# Side-chain replacements in an antibody Fv against a Novosphingobium DUF1254 protein

The Fv covered a patch of the DUF1254 domain-containing protein from Novosphingobium arvoryzae made up of a charged helix, neighboring strands and a few loops. All structures and outcomes here came from computational prediction, so real binding may differ.

Target sequence: MNAGLKYALAFALAAGAGHVGTIVAAPFAIMHVVTGKMSQDRTAINRFVFGERVTQNSRNVVRPSPDLAYSSCVYDLSEGPLLVTAPPSPDNGYVSLSVFDARTDNTAVFDSSQFPQGIRFVLAREGQAVAGGDPVVRTSHDTGVILDRRLAPTAERFAAVDKARRMNSCAPL

Starting Fv: VH: QVQLQESGPGLVAPSQSLSITCTVSGFSLTDYAVNWVRQPPGKGLEWLGMIWYDGDTNYNSALKSRLSISKDNSKSQVFLKMNSLHTDDTARYYCARLLDPRKGYWGQGTTVTVSS VL: DIVLTQSPASLSASVGETVTITCRASGNVNGTLAWYQQKQGKSPQLLVYYAYNLADGVPSRFSGSGSGTQYSLKINSLQPDDFGSYYCQHQTWYSATFGGGTKLEIK

Computed backbone of the complex, before any changes:
Amino acid sequence: MNAGLKYALAFALAAGAGHVGTIVAAPFAIMHVVTGKMSQDRTAINRFVFGERVTQNSRNVVRPSPDLAYSSCVYDLSEGPLLVTAPPSPDNGYVSLSVFDARTDNTAVFDSSQFPQGIRFVLAREGQAVAGGDPVVRTSHDTGVILDRRLAPTAERFAAVDKARRMNSCAPL
Amino acid sequence: QVQLQESGPGLVAPSQSLSITCTVSGFSLTDYAVNWVRQPPGKGLEWLGMIWYDGDTNYNSALKSRLSISKDNSKSQVFLKMNSLHTDDTARYYCARLLDPRKGYWGQGTTVTVSS
Amino acid sequence: DIVLTQSPASLSASVGETVTITCRASGNVNGTLAWYQQKQGKSPQLLVYYAYNLADGVPSRFSGSGSGTQYSLKINSLQPDDFGSYYCQHQTWYSATFGGGTKLEIK
């Protein structure tokens, strides 16, 4: 093997390893930044935080819809599973909970069409023991975020939805 | 530390009005709802109503015509007013944060006796 | 308007026994049911929320169960400190209601 080929192979391997490393690490880095903001710099873990009303001029977040009220629970499962609940919205309005793992993958979605009396599930890491009859969502990582989205297209609707969403819970089982 | 404390008149005559103040600390009234609950002597708990962070109120439908709940966010105070008192309104009156994640917070309660 | 019916209204038991108190809702409350303990002369204390989650500092001998309209509070290995009244409670963003209560007397 001549010297030029050796250098070309070494470069290709280094570039490949760098590219793979970036692909693997990037979702975790993005999730870390996002969860930092959603948890108010890590002061609100395993608790819901309720976003302000979105207007057409809202900025500084990945394209939020002005028709939705957003709440989030940055979770940490290192000390056990969580019970997650979201009661119905006023007038049977749309509600969904989406579970994102540490890689930003959406691992589960529950909505009010499936659960008109309220959304309720246990969030656990693989291998954590869970008793009871509630649905269980399992993740491969200890950390992530649960996103609550509720239809609230007007200020009046938002005011009622904002009260209902404050009955959400994200807490140790 | 979250604390709630009720202060009321003690003894009130029938047909008069009752006013009770709930003073809170350790949280903001702009973040949480506060509820009023009463308990007649030897009897169970009865929810009276609530006031939300934005001042919206909800009342027990059986008592709504006689109740008014208001607040002063800057003084950390919530007010309960009940008109047209009867002797059946004799009770211990509590303010509380109900169904809060992981822990409920109640005041010590204040006893109000409605008697001539 | 949800009505909660507790049973029994009163109960006597010995230290070390296991007791169960029930609460029936007039409509489906989907696990949004709490249990409170009230000792003589004291404010109510939260024991259980969302049907079976223990509040902070509550011993594991307390447990809640149930779904839909039927719920129970179980107290294993009854202690002298457990006597008092117990109330179930349901709350929405616009209302709350309590059960009629259960008085637990320790022999």

Numbering runs sequentially along each chain, without an antibody numbering scheme. The target helix presented D162, K163, A164, R166 and M167 to heavy-chain CDR-H2 and CDR-H3 and light-chain CDR-L3. Light-chain CDR-L2 lay against the target's L83, T85, R120, D134 and S169. Each candidate carried one replacement and was compared with the reference, meaning the best design up to that point.

## 1. Heavy-chain Y53->Q

Heavy-chain Y53, in CDR-H2, hydrogen-bonded to target D162 and rested against D162, K163 and R166. The glutamine candidate's affinity was estimated to be far lower than that of the reference. No reliable bound arrangement emerged. Glutamine can hydrogen-bond, so the missing ingredient may have been the flat, rigid ring.

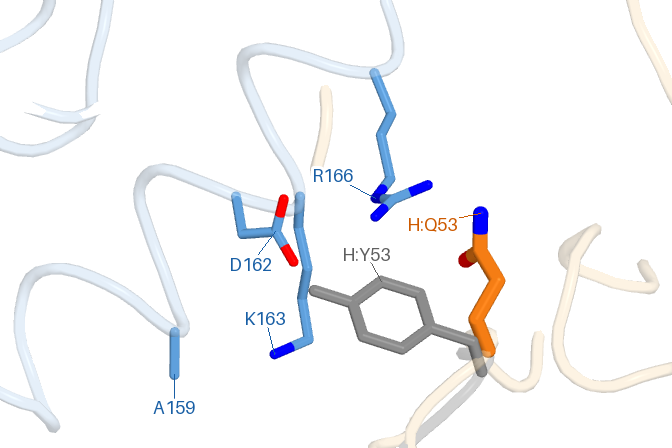
Heavy-chain Y53->Q laid onto the reference pose, with the old side chain gray, the new one orange, and target A159, D162, K163 and R166 blue. The close-ups each come from a single predicted structure, whose polar contacts are dashed; a bond that most other predictions lack is treated as absent in the text.

## 2. Heavy-chain Y53->H

Histidine took the place of the same tyrosine, beside target D162, K163 and R166. With it in place, the Fv appeared in the model to roughly match the reference, which stayed unchanged. Histidine kept the hydrogen bond to D162 and the packing on R166. A smaller aromatic ring with a donor could apparently do the essential work.

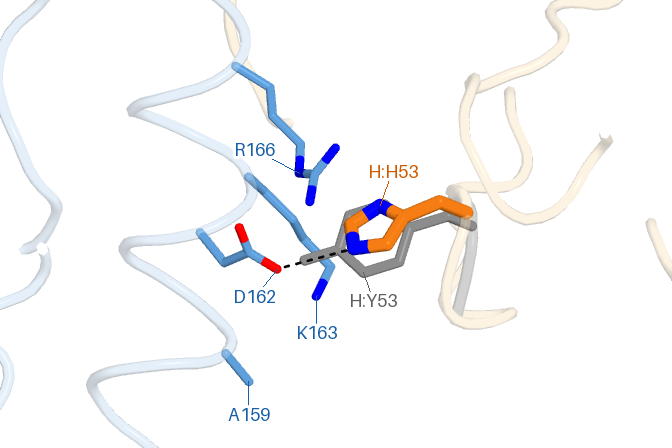
Heavy-chain Y53->H with target A159, D162, K163 and R166.

## 3. Light-chain Y52->K

Light-chain Y52, in CDR-L2, packed and hydrogen-bonded with both R120 and D134 of the target. For this Fv, lysine was predicted to hinder binding. It formed a salt bridge with D134 but brought its positive charge close to R120, and repulsion probably offset the gain. Heavy-chain W52 also lost contact with target R166, as did heavy-chain Y53 with K163.

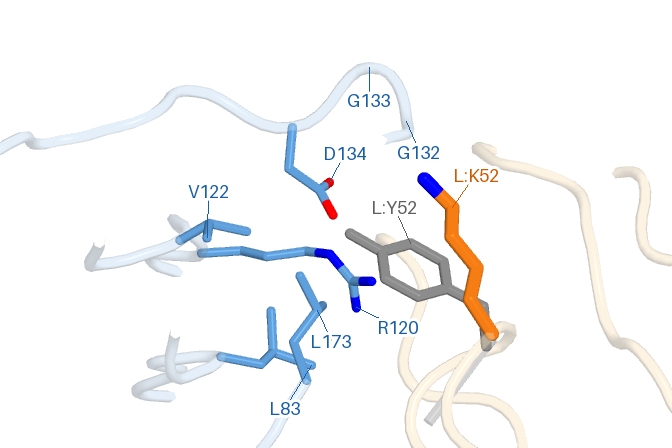
Light-chain Y52->K among target residues including L83, R120, D134 and L173.

## 4. Heavy-chain Y53->M

Methionine replaced the tyrosine that bonded to target D162 and leaned on K163 and R166. The computed effect on binding was unfavorable. Methionine still reached R166 but offered D162 no hydrogen bond, suggesting that hydrophobic bulk was only a partial substitute. Elsewhere, heavy-chain W52 came away from target R166, and light-chain Y50 from target T85.

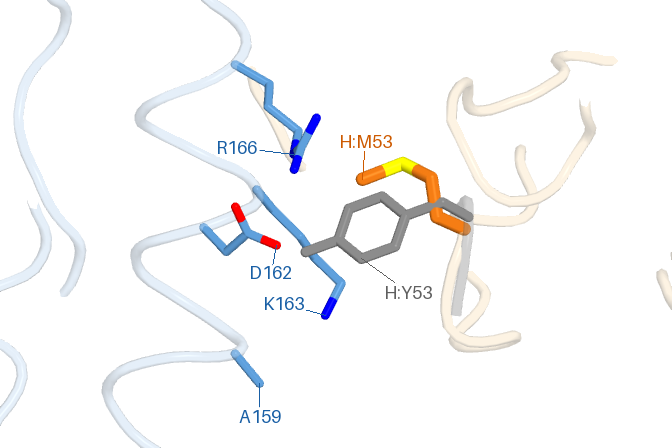
Heavy-chain Y53->M with target A159, D162, K163 and R166.

## 5. Heavy-chain R102->V

Heavy-chain R102, in CDR-H3, lay against target A171 and P172, near the similarly charged R47. With valine, predicted affinity was about maintained, and the reference kept its arginine.

Valine made no lasting contact with the target. Light-chain Y52 picked up target L83, while heavy-chain W52 lost R166 and light-chain Q91 lost M167. Relief from charge repulsion may have balanced the lost packing, or this position may simply have contributed little.

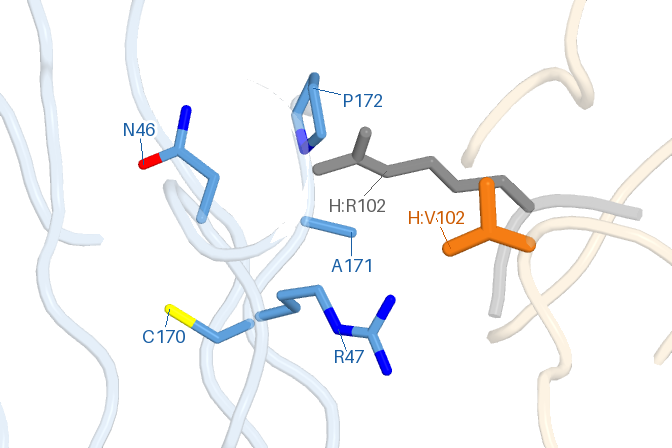
Heavy-chain R102->V with target N46, R47, C170, A171 and P172.

## 6. Heavy-chain Y53->V

Here valine stood in for the tyrosine facing target D162, K163 and R166. This candidate's affinity was estimated to be much lower than the reference's. The model could not place the Fv with confidence. Short, branched and nonpolar, valine likely could neither reach along R166 nor bond to D162.

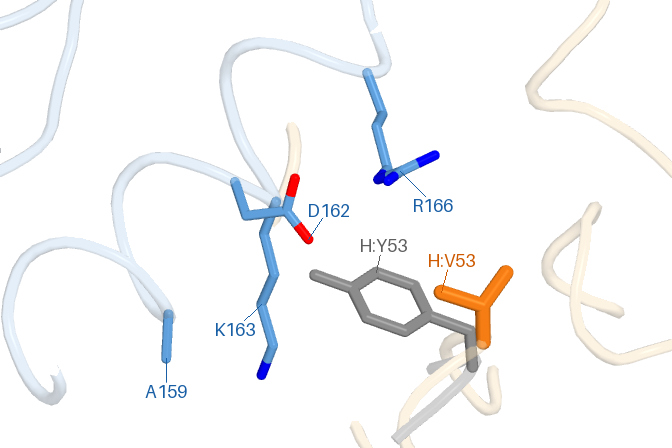
Heavy-chain Y53->V with target A159, D162, K163 and R166.

## 7. Light-chain Y50->T

Light-chain Y50, in CDR-L2, packed against target L83, T85 and S169 and hydrogen-bonded to the backbone of M167, while its own backbone bonded to R120. With threonine in place, the Fv was predicted to outbind the reference, and this candidate became the new reference.

Threonine retained only the backbone bond to R120. However, light-chain G31 gained a backbone hydrogen bond to that arginine, and light-chain Y49, a framework residue, met target A171. Possibly the bulky tyrosine had kept its neighbors from settling against the strands.

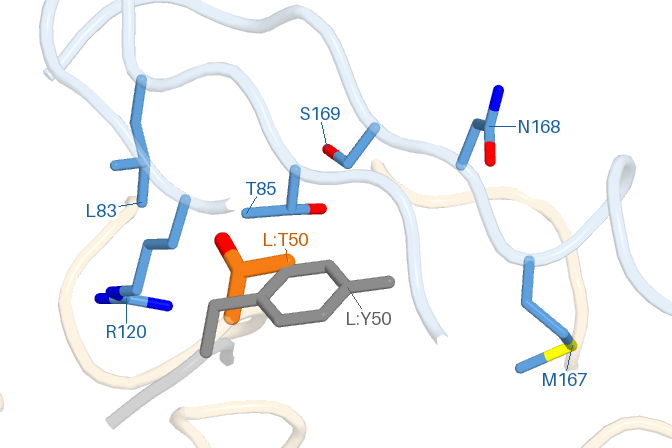
Light-chain Y50->T with target L83, T85, R120, M167, N168 and S169.

## 8. Heavy-chain Y53->G

In the new reference, heavy-chain Y53 still hydrogen-bonded to target D162 and packed on R166. Replacing it with glycine was predicted to hinder binding severely. No dependable complex resulted. Glycine removed both ring and donor, and may also have made CDR-H2 more flexible.

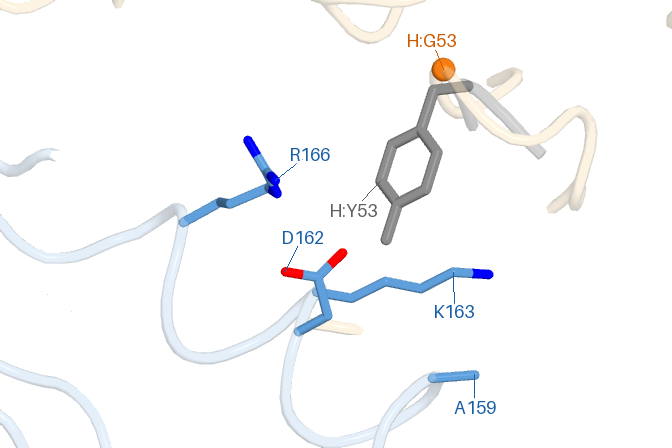
Heavy-chain Y53->G with target A159, D162, K163 and R166.

## 9. Heavy-chain D56->P

Heavy-chain D56, also in CDR-H2, lay against target K163 and formed a salt bridge with it. The modelled effect of proline on binding was strongly unfavorable. The Fv's position on the target became uncertain. Losing the negative charge beside K163 was a plausible cause, though proline could also have distorted the loop.

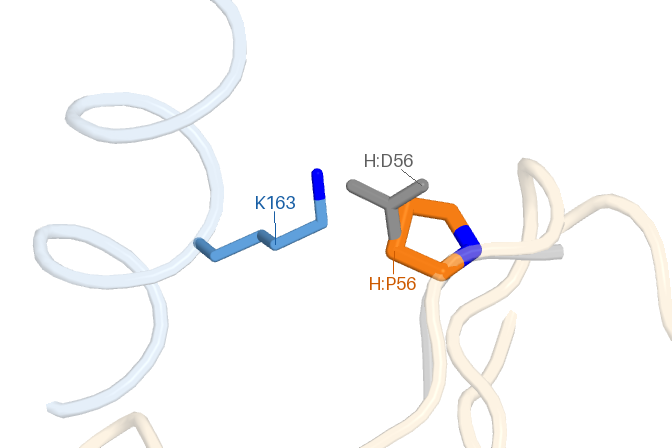
Heavy-chain D56->P laid onto the reference pose, with target K163.

## 10. Light-chain Y52->F

In the current reference, light-chain Y52 packed on target L83 and L173 and hydrogen-bonded to D134. With phenylalanine, predicted affinity decreased sharply.

The ring still met both leucines, but the bond to D134 was gone, and light-chain Y49 lost target A171. Since the two side chains differ only by a hydroxyl, that group seemed central, probably because it gave D134 a polar partner beside an otherwise greasy contact.

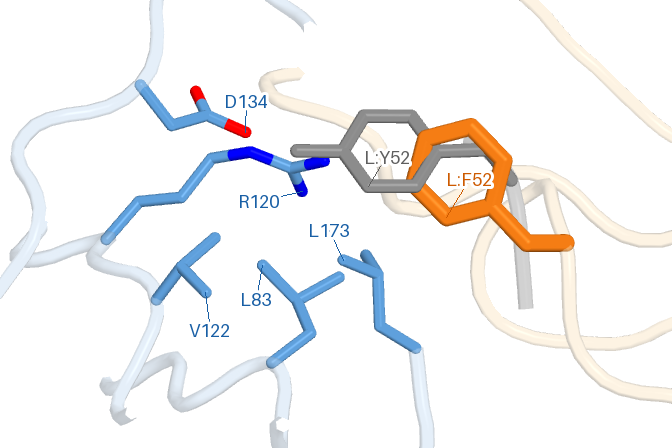
Light-chain Y52->F with target L83, R120, V122, D134 and L173.

## 11. Light-chain Y52->H

Histidine replaced the tyrosine spanning target L83, L173 and D134. The candidate's affinity was estimated to be lower than that of the reference. It hydrogen-bonded to target R120 but no longer engaged D134 or the leucines. Like lysine, it kept some polar contact, which may explain why both were penalized less than phenylalanine, though neither supplied tyrosine's packing.

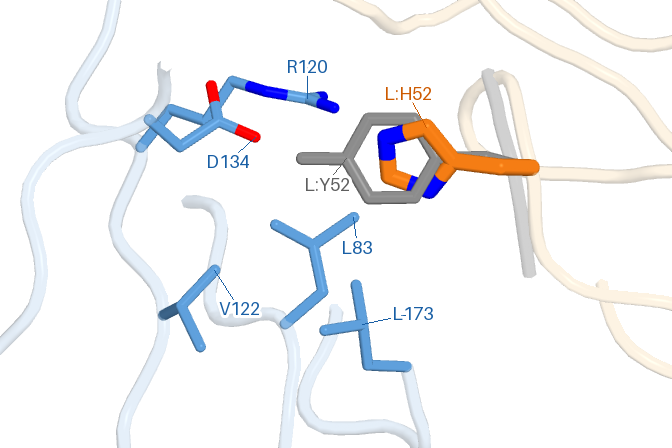
Light-chain Y52->H with target L83, R120, V122, D134 and L173.

## 12. Light-chain W93->L

Light-chain W93, in CDR-L3, covered target P90, K163 and A164. With leucine there, the Fv appeared in the prediction to underperform the reference by a wide margin. Leucine touched all the same residues and added M167, so the contacts alone did not explain the drop. A broad, flat indole may have fitted this surface more closely than a branched side chain.

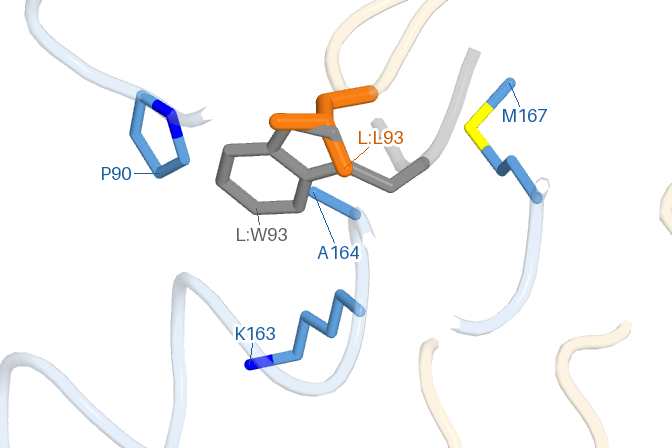
Light-chain W93->L with target P90, K163, A164 and M167.

## 13. Heavy-chain Y53->R

Arginine replaced the tyrosine that bonded to target D162 and rested on R166. For this Fv, the replacement was expected to hinder binding greatly. The model found no convincing docking. Arginine could in principle pair with D162, but it lacks an aromatic ring and would add positive charge beside target K163 and R166.

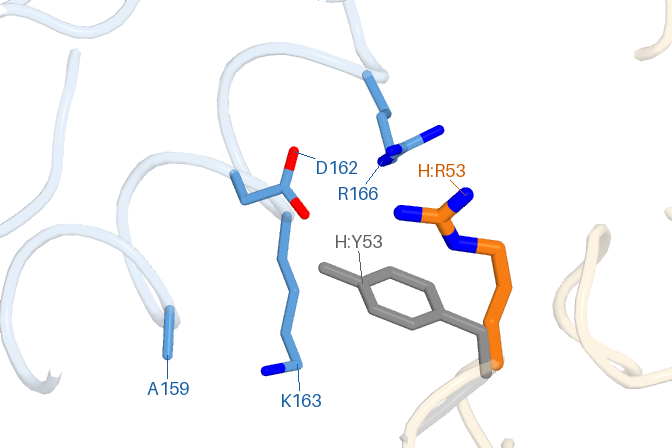
Heavy-chain Y53->R laid onto the reference pose, with target A159, D162, K163 and R166.

## 14. Heavy-chain W52->D

Heavy-chain W52, in CDR-H2, packed against target K163 and R166. The computed effect of aspartate on binding was very unfavorable, and no trustworthy pose was obtained. Although its charge complements both residues, their long side chains probably needed a large ring to lie against. Aspartate would also have crowded more negative charge near heavy-chain D54 and D56.

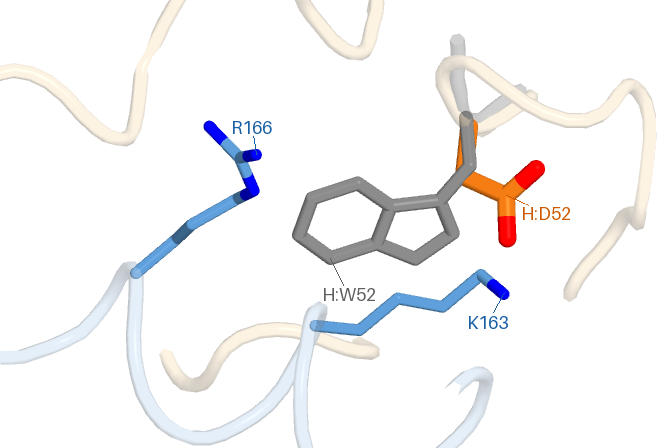
Heavy-chain W52->D laid onto the reference pose, with target K163 and R166.

## 15. Heavy-chain D56->G

Glycine replaced the aspartate that packed and ion-paired with target K163. Predicted affinity fell steeply, again without a well-defined complex. Glycine and proline affect a backbone in opposite ways, yet both remove the carboxylate. That pointed toward the salt bridge as the important loss, although either could have disturbed the loop's shape.

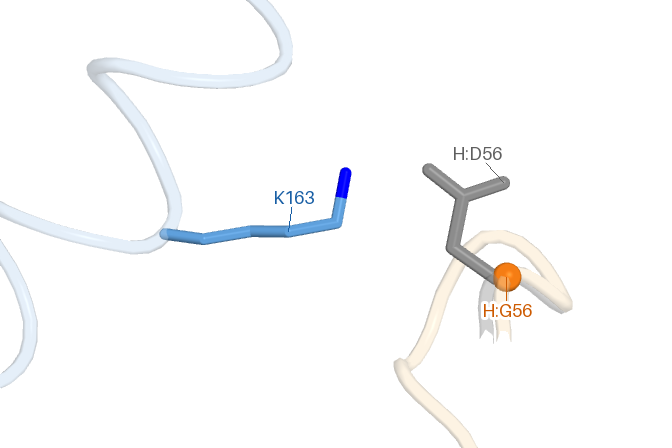
Heavy-chain D56->G laid onto the reference pose, with target K163.

## 16. Heavy-chain L99->I

Heavy-chain L99, in CDR-H3, rested on target M167. The isoleucine candidate's affinity was estimated to be higher than that of the reference, so it became the reference, with light-chain T50 retained. Isoleucine also packed on M167, leaving no change in partners to explain the gain. Branching nearer the backbone may have improved the fit or steadied the loop.

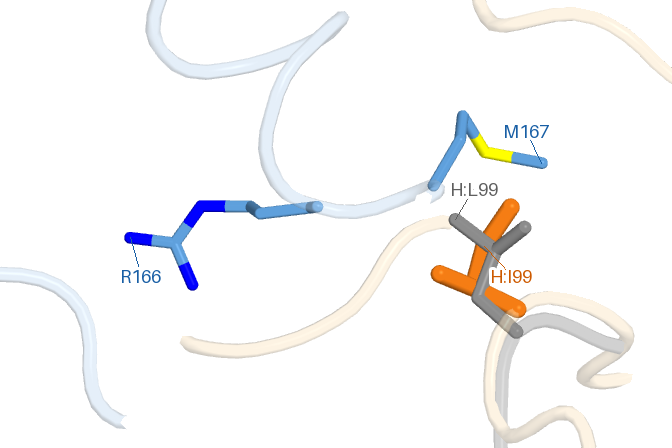
Heavy-chain L99->I with target R166 and M167.

## 17. Light-chain W93->F

Phenylalanine replaced the tryptophan over target P90, K163 and A164. With it in place, the Fv was predicted to underperform the reference, so tryptophan stayed. The smaller ring kept the same partners. Its penalty was milder than leucine's, though against a later reference, suggesting that both aromatic shape and surface area mattered.

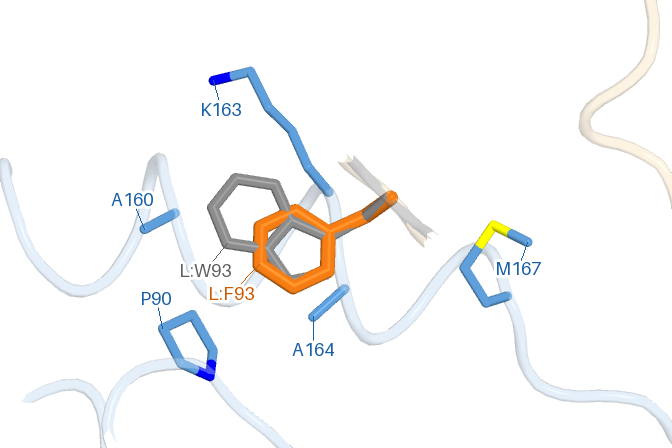
Light-chain W93->F with target P90, A160, K163, A164 and M167.

## The final design and what the predictions favor

The best design combined light-chain Y50->T with heavy-chain L99->I. It was predicted to bind better than the starting Fv, with a confidently modelled interface.

Final Fv: VH: QVQLQESGPGLVAPSQSLSITCTVSGFSLTDYAVNWVRQPPGKGLEWLGMIWYDGDTNYNSALKSRLSISKDNSKSQVFLKMNSLHTDDTARYYCARLIDPRKGYWGQGTTVTVSS VL: DIVLTQSPASLSASVGETVTITCRASGNVNGTLAWYQQKQGKSPQLLVYTAYNLADGVPSRFSGSGSGTQYSLKINSLQPDDFGSYYCQHQTWYSATFGGGTKLEIK

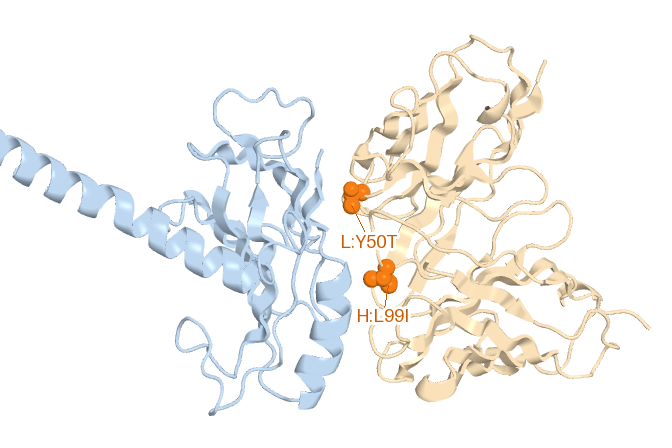
The final complex, with the target pale blue, the Fv pale orange and the side chains that differ from the start as orange spheres.

On the target helix, the predictions favored aromatic rings and acids around K163 and R166. That meant tryptophan at heavy-chain 52 and light-chain 93, aspartate at heavy-chain 56, and a ring able to hydrogen-bond to target D162 at heavy-chain 53, either tyrosine or histidine. Heavy-chain D54 also paired with K163 but was never varied. Against target M167, isoleucine was preferred to leucine at heavy-chain 99.

Over the strands, the predictions favored the smaller threonine at light-chain 50 and tyrosine at light-chain 52, where the ring met target L83 and L173 and the hydroxyl reached D134 and R120. Heavy-chain 102 tolerated valine, so it looked less critical.

The predictions argued against shrinking the tryptophans, putting a nonaromatic residue at heavy-chain 53, removing the acid at heavy-chain 56 or the hydroxyl at light-chain 52, and introducing positive charge beside target R120, K163 or R166.